# Designing a nanobody against a Uma2 family endonuclease

The target is a Uma2 family endonuclease from Austwickia sp.

Target sequence: MTAAPVRCLSIDEFFAEYSDREGERWELVAGVPVMSPTESPTNRATAFTIGFHLRCQLGTEYHFEPDSDVFLPPTRGRDTVRIPDLLVRRRVAGVRPEHGDRSEVVLVVEVVSPGSVRTDRVTKRREYAAARIPNYLIVDVRHETPTLTLYDTLVEPTNAGDAAATTYPHYADPTGDGTSVTLRIDGHAITLTATDLANAL

Starting nanobody, numbered sequentially along the chain: EVQLVESGGGLVQPGGSLRLSCTASGMILGLYENGWYRQAPGNQRELAATIDLFGFITYADSVKGRFTISRDKNTVYLQMNSLKPEDTAVYYCHLYNPSRYLGYGDYWGQGTQVTVSS

Predicted complex (target, then binder):
């Protein structure tokens, strides 16, 4: 992580400064530009493999978007822009979604890299839930046997909490042992297994 | 900067063939969604053929069996056989880039005229 900037950036300011930095992968995290580590070939292949499998099951009703921006709800009034390893959104006839739009996103996939475990499992879990993204999948291929963690259940805030700080939902804890998940997308049920993913890589 | 340059249009008799080409400068096309759209006078632009980043191909019903989309590293092609007067249109090369890098969005060529008449 580089040194923090002096002030927080808006989305517009962030793109004005960081959109033309070829070879660098920048996100905006609560107003602070953060450079992501270079993605490994294995992580790219993992995201592509998952995308291909999902495309086979879901057909042409969805866009499958590696390296696509998603604009997330602000954290304490500060903007966040993430680039998930794979983003799946509904295709709306005659309409291309605006840059960063999240309204039709049905799935976000993050492939774990060295140094990203807490960010993926704590920070992004909170951020994607706040965005009301119905499915968040974490894939860890750092070891011989991949693991799959699916967050697919949004829990709305209760009336009992301090309202000013907690207007966003969270994901319920995932179930299973990391060897298999079933994605439920608009009536489709798609099973991904660690074994099938390992065999395809 | 992404630029799409089309070529291969022209005047042809019914039953004839044309091959359209579209070159994308500085890009590997297999990373994006590519397609050919067409617009006849007074009509809306409509899909003719697409190929997605995974290599899946979709054709409009009106061109199935007659048109073939293909691509190599930086060029997407549309082979048009058994042309009919109804195929007369301006044909547009299309690229959809979901990534911030090289500019998010849709890219369109300038269009190339295909005219099928006796």
């Amino acid at each position: 992580m580089t040194a923090a900037p002096v002030r927080c950036l808006s989305i517009d300011e962030f793109f004005a400064e960081y959109s033309d930095r070829e070879g660098e992968r920048w996100e905006l995290v609560a107003g602070v530009p953060v450079m992501s580590p270079t993605e490994s070939p294995t992580n790219r292949a993992t995201a592509f493999t998952i995308g291909f499998h999902l495309r086979c099951q879901l057909g042409t009703e969805y866009h499958f978007e590696p390296d696509s921006d998603v604009f997330l709800p602000p954290t304490r009034g500060r903007d966040t822009v993430r680039i998930p390893d794979l983003l799946v959104r509904r295709r709306v006839a005659g309409v291309r979604p605006e840059h960063g739009d999240r309204s039709e996103v049905v799935l976000v996939v993050e492939v774990v890299s060295p140094g990203s475990v807490r960010t993926d499992r704590v920070t992004k879990r909170r951020e994607y839930a706040a965005a009301r993204i119905p499915n968040y999948l974490i894939v860890d291929v750092r070891h011989e046997t991949p693991t799959l963690t699916l967050y697919d259940t949004l829990v709305e805030p209760t009336n009992a909490g301090d309202a000013a700080a907690t207007t966003y939902p969270h994901y319920a804890d995932p179930t299973g042992d990391g060897t298999s998940v079933t994605l439920r997308i608009d009536g489709h049920a798609i099973t991904l297994t660690a074994t099938d993913l390992a065999n395809a890589l | 900067e992404v630029q799409l340059v089309e070529s291969g249009g022209g005047l042809v008799q019914p039953g004839g063939s044309l091959r359209l080409s579209c070159t994308a400068s500085g890009m590997i096309l297999g990373l994006y969604e590519n397609g050919w759209y067409r617009q006849a006078p007074g009509n809306q632009r409509e899909l003719a053929a697409t190929i997605d980043l995974f290599g899946f191909i979709t054709y409009a019903d009106s061109v199935k069996g007659r048109f073939t989309i293909s691509r190599d590293k930086n060029t997407v092609y549309l082979q048009m056989n058994s042309l009919k007067p109804e195929d007369t249109a301006v044909y547009y090369c299309h690229l959809y880039n979901p990534s911030r890098y090289l500019g998010y969005g849709d890219y369109w060529g300038q269009g190339t005229q295909v005219t099928v008449s006796s």

All structures and binding outcomes here are computed predictions, and none has been checked by experiment.

## 1. D106Y

The complex bearing D106Y is predicted to be tighter than the starting one. In the binder's CDR3, Asp106 forms a salt bridge with target Arg96. Tyrosine gives this up but lies against both Arg96 and Pro97, while binder Tyr96 trades contact with target Arg96 for His63. The broad ring seems worth more here than the charge pair, and the change is kept.

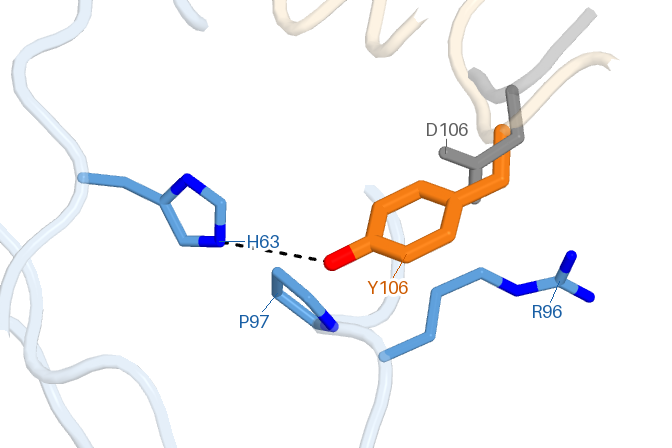
D106Y beside target His63, Arg96 and Pro97, with the old side chain gray, the new one orange and target residues blue. Dashes in these pictures mark polar contacts in a single prediction; only those that persist from model to model count as bonds in the text.

## 2. R100K/Y101K

It would seem that R100K/Y101K leaves predicted affinity lower than in the best design so far. In CDR3, Arg100 pairs with target Asp69, hydrogen-bonds to the Trp26 backbone and touches Phe14, Phe15, Ser19 and Ile83. Lysine reaches only target Phe15 and His99. Binder Lys101 also loses tyrosine's hydrogen bond to target Glu22. Positive charge alone may not replace arginine's flat, hydrogen-bonding tip, though either change could be responsible.

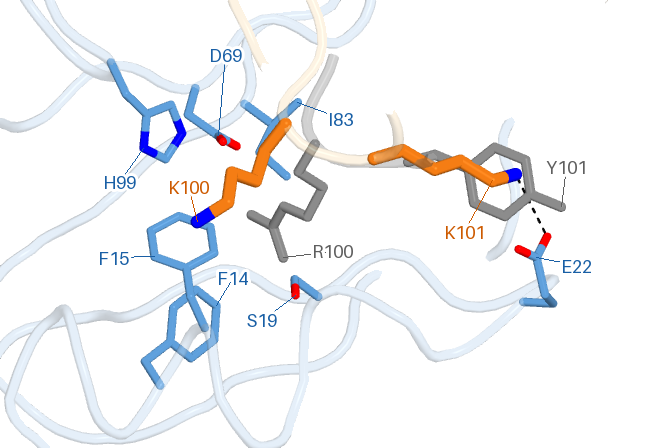
R100K/Y101K with target Phe14, Phe15, Ser19, Glu22, Asp69, Ile83 and His99.

## 3. Y104K

With Y104K, the modeled association seems to deteriorate. Tyr104 in CDR3 hydrogen-bonds to the backbone of target Pro97 and rests against Glu98 and His99. Lysine gains a hydrogen bond to target Ser68 and a salt bridge with Asp69, but approaches the positive Arg89. Repulsion and loss of the ring plausibly outweigh the new bonds.

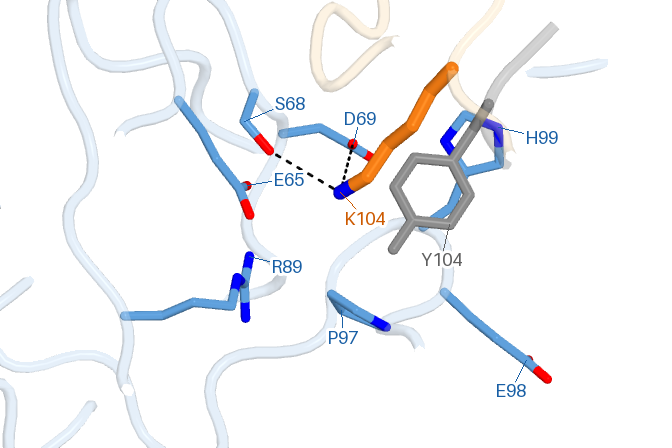
Y104K among target Ser68, Asp69, Arg89, Pro97, Glu98 and His99.

## 4. R100M/Y106R

For R100M/Y106R, the predicted binding verdict is strongly unfavorable. Binder Met100 still touches target Phe14 and Phe15 but loses the Asp69 salt bridge and the Trp26 hydrogen bond. Binder Arg106 brings a like charge close to target Arg96. The whole binder shifts, and its Tyr96 loses contact with target His63 and its hydrogen bond to Glu65. Both changes may contribute to the drop.

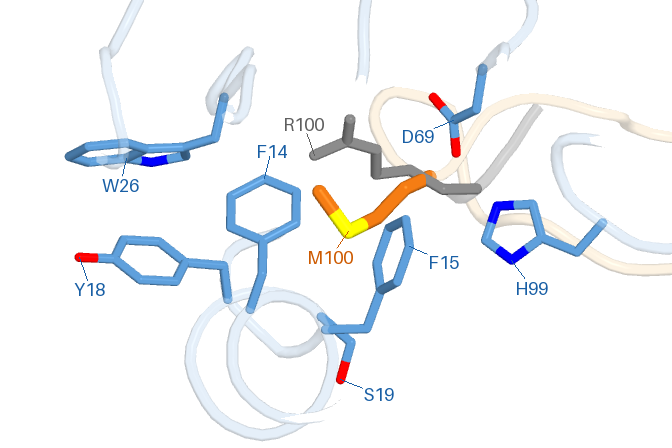
R100M with target Phe14, Phe15, Tyr18, Ser19, Trp26 and Asp69.

## 5. F56S

Should the binder carry F56S, its affinity is expected to fall sharply. Phe56 in CDR2 sits against Phe52, Arg55 and Cys56 on a target helix. With serine, the binder cannot be placed reliably, so there are no new contacts to interpret. A small polar side chain probably covers this largely nonpolar patch poorly.

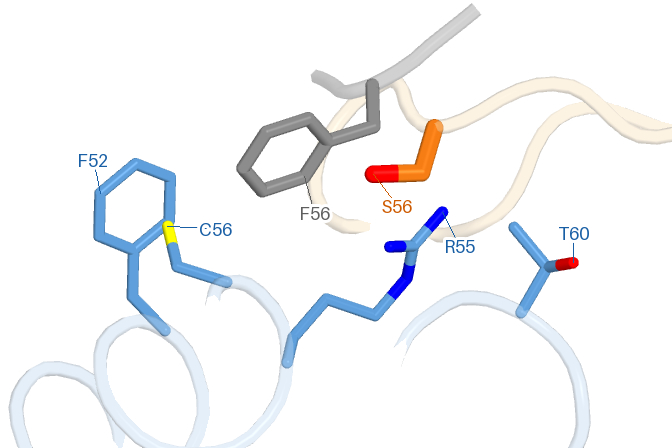
F56S near target Phe52, Arg55, Cys56 and Thr60.

## 6. Y106R

The complex bearing Y106R alone is predicted to be looser than with the best design so far. Binder Arg106 still touches target Arg96, now charge against like charge, and loses the contact with Pro97. Binder Tyr104 also loses its hydrogen bond to that proline. The drop is smaller than in variant 4, suggesting that R100M adds harm of its own there.

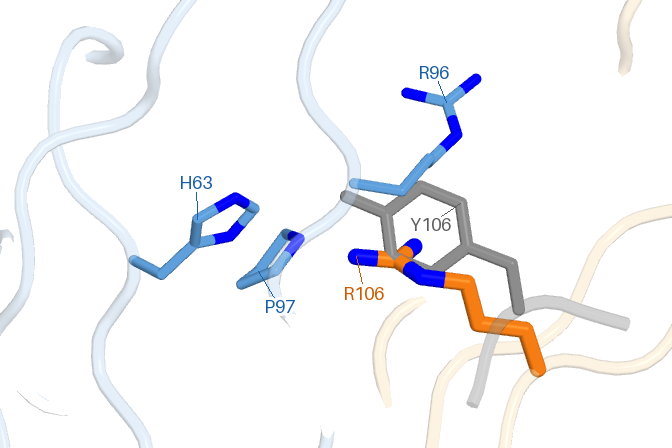
Y106R beside target His63, Arg96 and Pro97.

## 7. D52Q

It would seem that D52Q leaves computed affinity far lower. Asp52 in CDR2 forms a salt bridge with target Arg55. Glutamine offers only a neutral hydrogen bond, and binder Phe54 loses contact with target Phe64. A short, negative side chain may hold this loop in place against the helix.

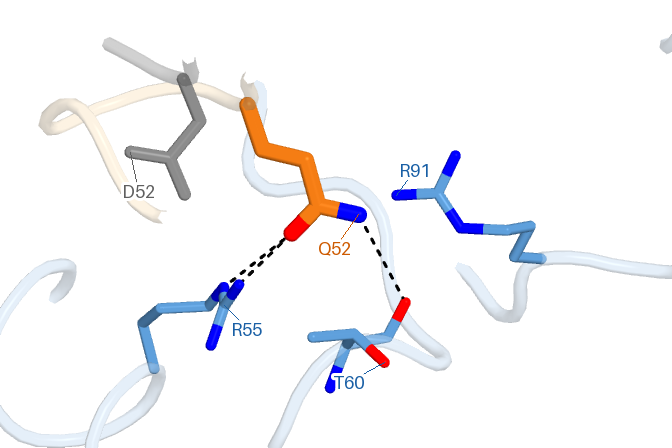
D52Q with target Arg55, Thr60 and Arg91.

## 8. Y96F/Y101S

With Y96F/Y101S, the modeled association seems to improve. In CDR3, Phe96 gives up tyrosine's hydrogen bond to target Glu65, stays against His63 and Glu65, and adds Pro97. Binder Ser101 loses the bond to target Glu22 and finds no lasting partner. Nearby, binder Tyr104 switches its hydrogen bond from target Pro97 to Arg89, and binder Tyr106 meets target His63. Both changes are kept, although this variant cannot separate their effects.

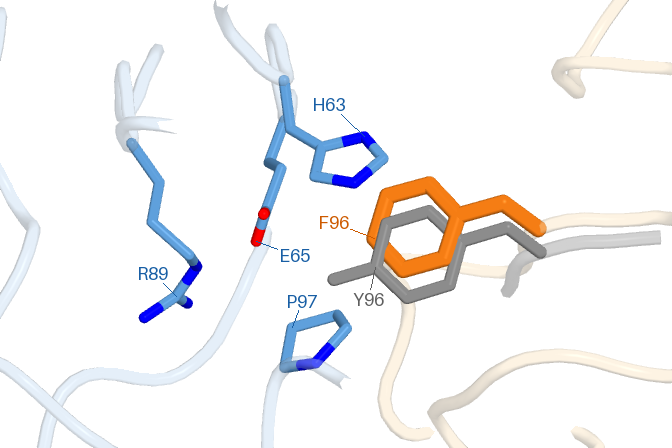
Y96F among target His63, Glu65, Arg89 and Pro97.

## 9. Y106D

For Y106D, the predicted verdict is unfavorable against the new best design so far. Aspartate restores the salt bridge with target Arg96, but sacrifices tyrosine's hydrogen bond to His63 and its ring contacts with His63 and Pro97. Binder Tyr104 also loses its bond to target Arg89. Again, coverage appears to matter more than charge pairing at this position.

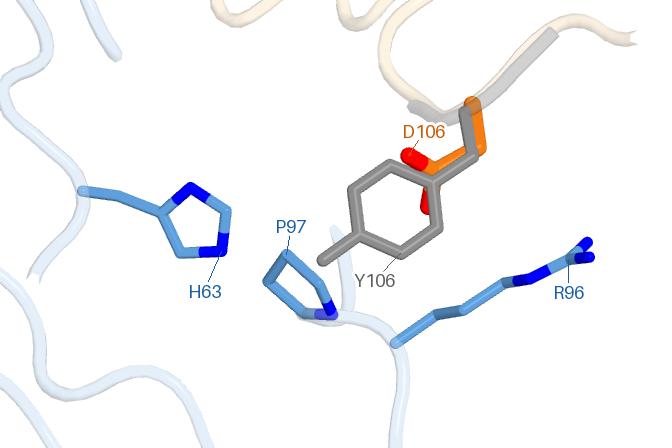
Y106D beside target His63, Arg96 and Pro97.

## 10. F96Y

Should the binder carry F96Y, its affinity is expected to fall. The restored hydroxyl bonds to target Glu65, but the ring loses Pro97. Binder Tyr104 and Tyr106 lose their hydrogen bonds to target Arg89 and His63, respectively. Since binder Ser101 stays in place, this comparison isolates a preference for phenylalanine, perhaps because it lets the neighboring rings settle better.

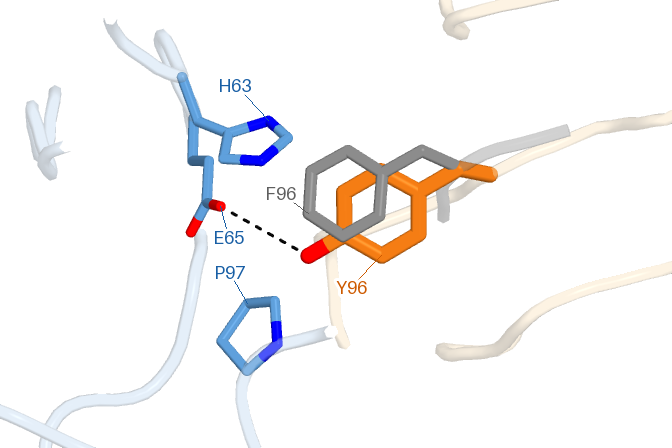
F96Y with target His63, Glu65 and Pro97.

## 11. F56I

The complex bearing F56I is predicted to be about as tight as with the best design so far. Isoleucine keeps contact with target Phe52 and Arg55, though not Cys56. Set beside the serine result, this suggests that the position needs nonpolar bulk more than an aromatic ring. The binder retains Phe56.

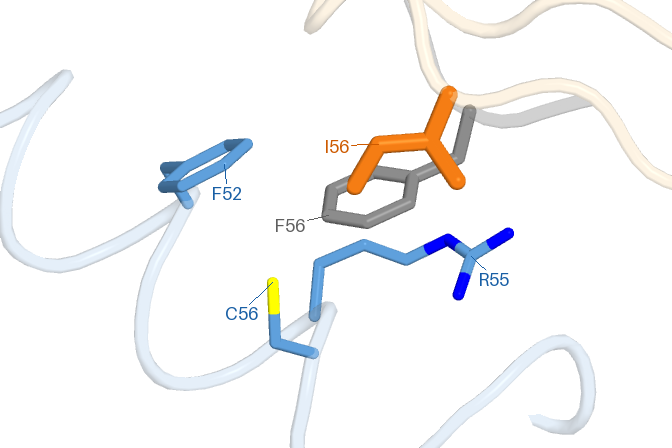
F56I near target Phe52, Arg55 and Cys56.

## 12. F96K/S99N

It would seem that F96K/S99N leaves predicted affinity far lower. Binder Lys96 gains a salt bridge with target Glu65, but loses His63 and Pro97 and nears the positive Arg89. Binder Asn99 hydrogen-bonds to target Asp67, which serine only grazes. Meanwhile, binder Pro98 and Tyr104 lose their bonds to target Ser68 and Arg89. Disrupted aromatic packing is a plausible cause, but neither change is tested alone.

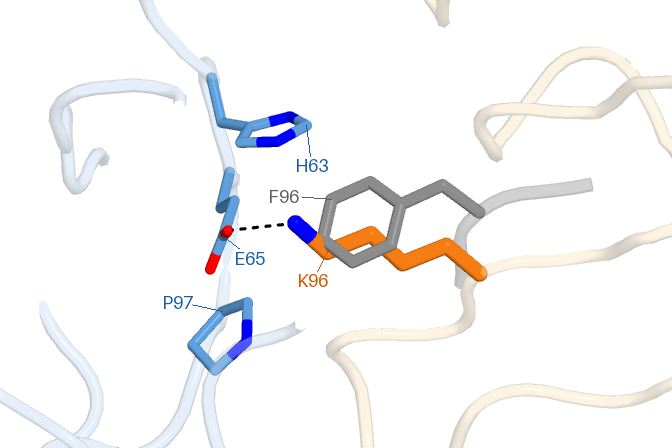
F96K with target His63, Glu65 and Pro97.

## 13. Y106Q

With Y106Q, the modeled association seems to weaken. Glutamine touches target Arg96 but neither His63 nor Pro97, and binder Tyr104 loses its bond to target Arg89. Negative, positive and neutral polar side chains all fall short of tyrosine here, which points to the value of its ring.

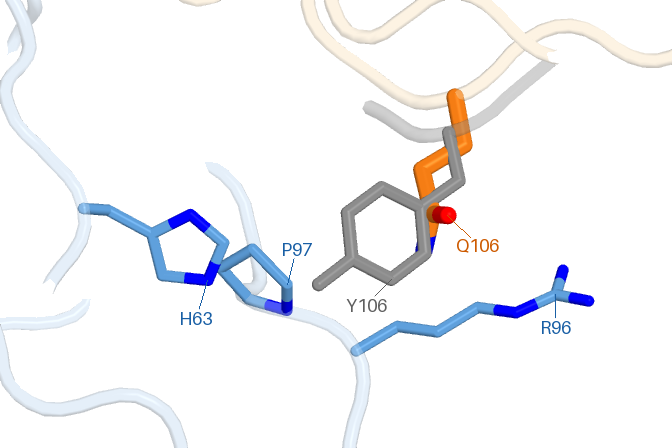
Y106Q beside target His63, Arg96 and Pro97.

## 14. D52N

For D52N, the computed binding verdict is strongly unfavorable. Asparagine is close to aspartate in size but lacks the charge that pairs with target Arg55. No dependable binding arrangement emerges, so its contacts are unknown. Together with D52Q, this suggests that the charge itself matters.

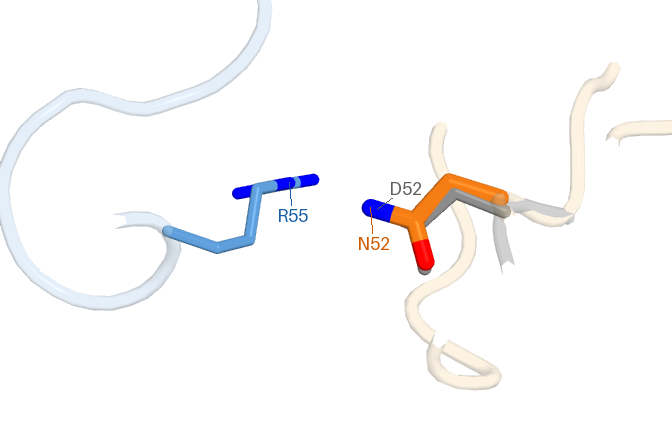
D52N laid onto the earlier design's pose, beside target Arg55.

## 15. P98F

Should the binder carry P98F, its affinity is expected to rise. In CDR3, Phe98 preserves proline's contact with target Glu65 and its backbone hydrogen bond to Ser68, and extends to Pro66. Binder Glu33 gains a hydrogen bond to target His63, while binder Arg100 fits less closely against target Asp69. The larger ring probably helps by covering more surface, and the change is kept.

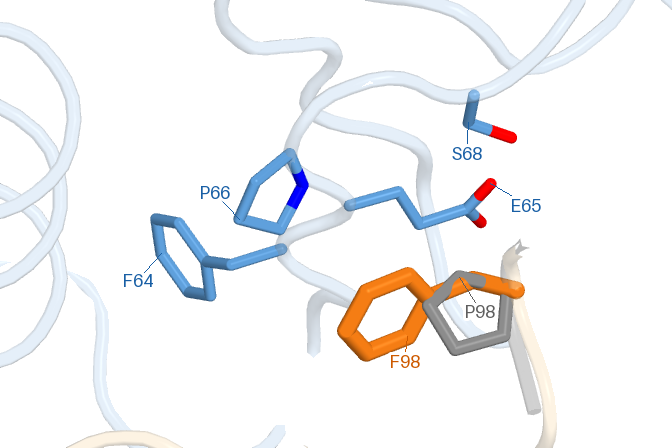
P98F with target Phe64, Glu65, Pro66 and Ser68.

## 16. Y106D

The complex bearing Y106D, now alongside binder Phe98, is predicted to be looser than with the best design so far. Aspartate again trades contacts with target His63 and Pro97 for the Arg96 salt bridge. Binder Phe96 also loses contact with target Glu65, and binder Phe98 its bond to target Ser68. Tyrosine stays.

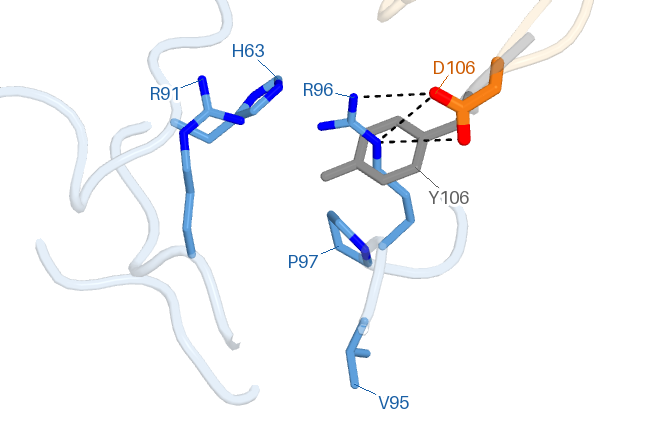
Y106D among target His63, Arg91, Val95, Arg96 and Pro97.

## What the target wants from a binder

The best design overall carries Y96F/P98F/Y101S/D106Y. It is predicted to bind far better than the starting nanobody, and its interface is modeled with confidence.

Final sequence: EVQLVESGGGLVQPGGSLRLSCTASGMILGLYENGWYRQAPGNQRELAATIDLFGFITYADSVKGRFTISRDKNTVYLQMNSLKPEDTAVYYCHLFNFSRSLGYGYYWGQGTQVTVSS

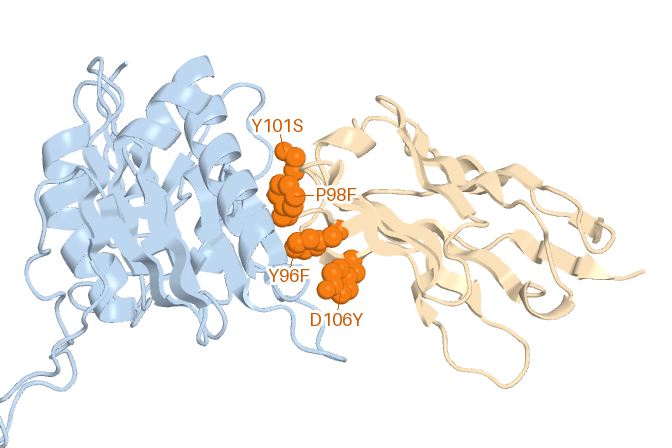
The whole final complex, with the target pale blue, the binder pale orange and side chains that differ from the start as orange spheres.

In CDR2, the predictions favor a negative Asp52 opposite target Arg55, and nonpolar bulk at position 56, either phenylalanine or isoleucine. Binder Leu53 and Phe54 add nonpolar contact, and Glu33 in CDR1 pairs with target Arg91, although no variant tests these.

In CDR3, they favor phenylalanine at 96 and 98 and tyrosine at 104 and 106, together covering target His63, Glu65, Pro66 and the loop from Arg96 to His99. Arginine appears preferable at binder position 100, facing target Asp69 and Phe15, though that evidence comes from paired changes. Binder position 101 seems able to do without a target contact.

The predictions argue against neutralizing binder Asp52, putting a small polar residue at 56, or bringing positive charge near target Arg89 or Arg96. They also disfavor giving up a well-seated CDR3 ring merely to gain a salt bridge.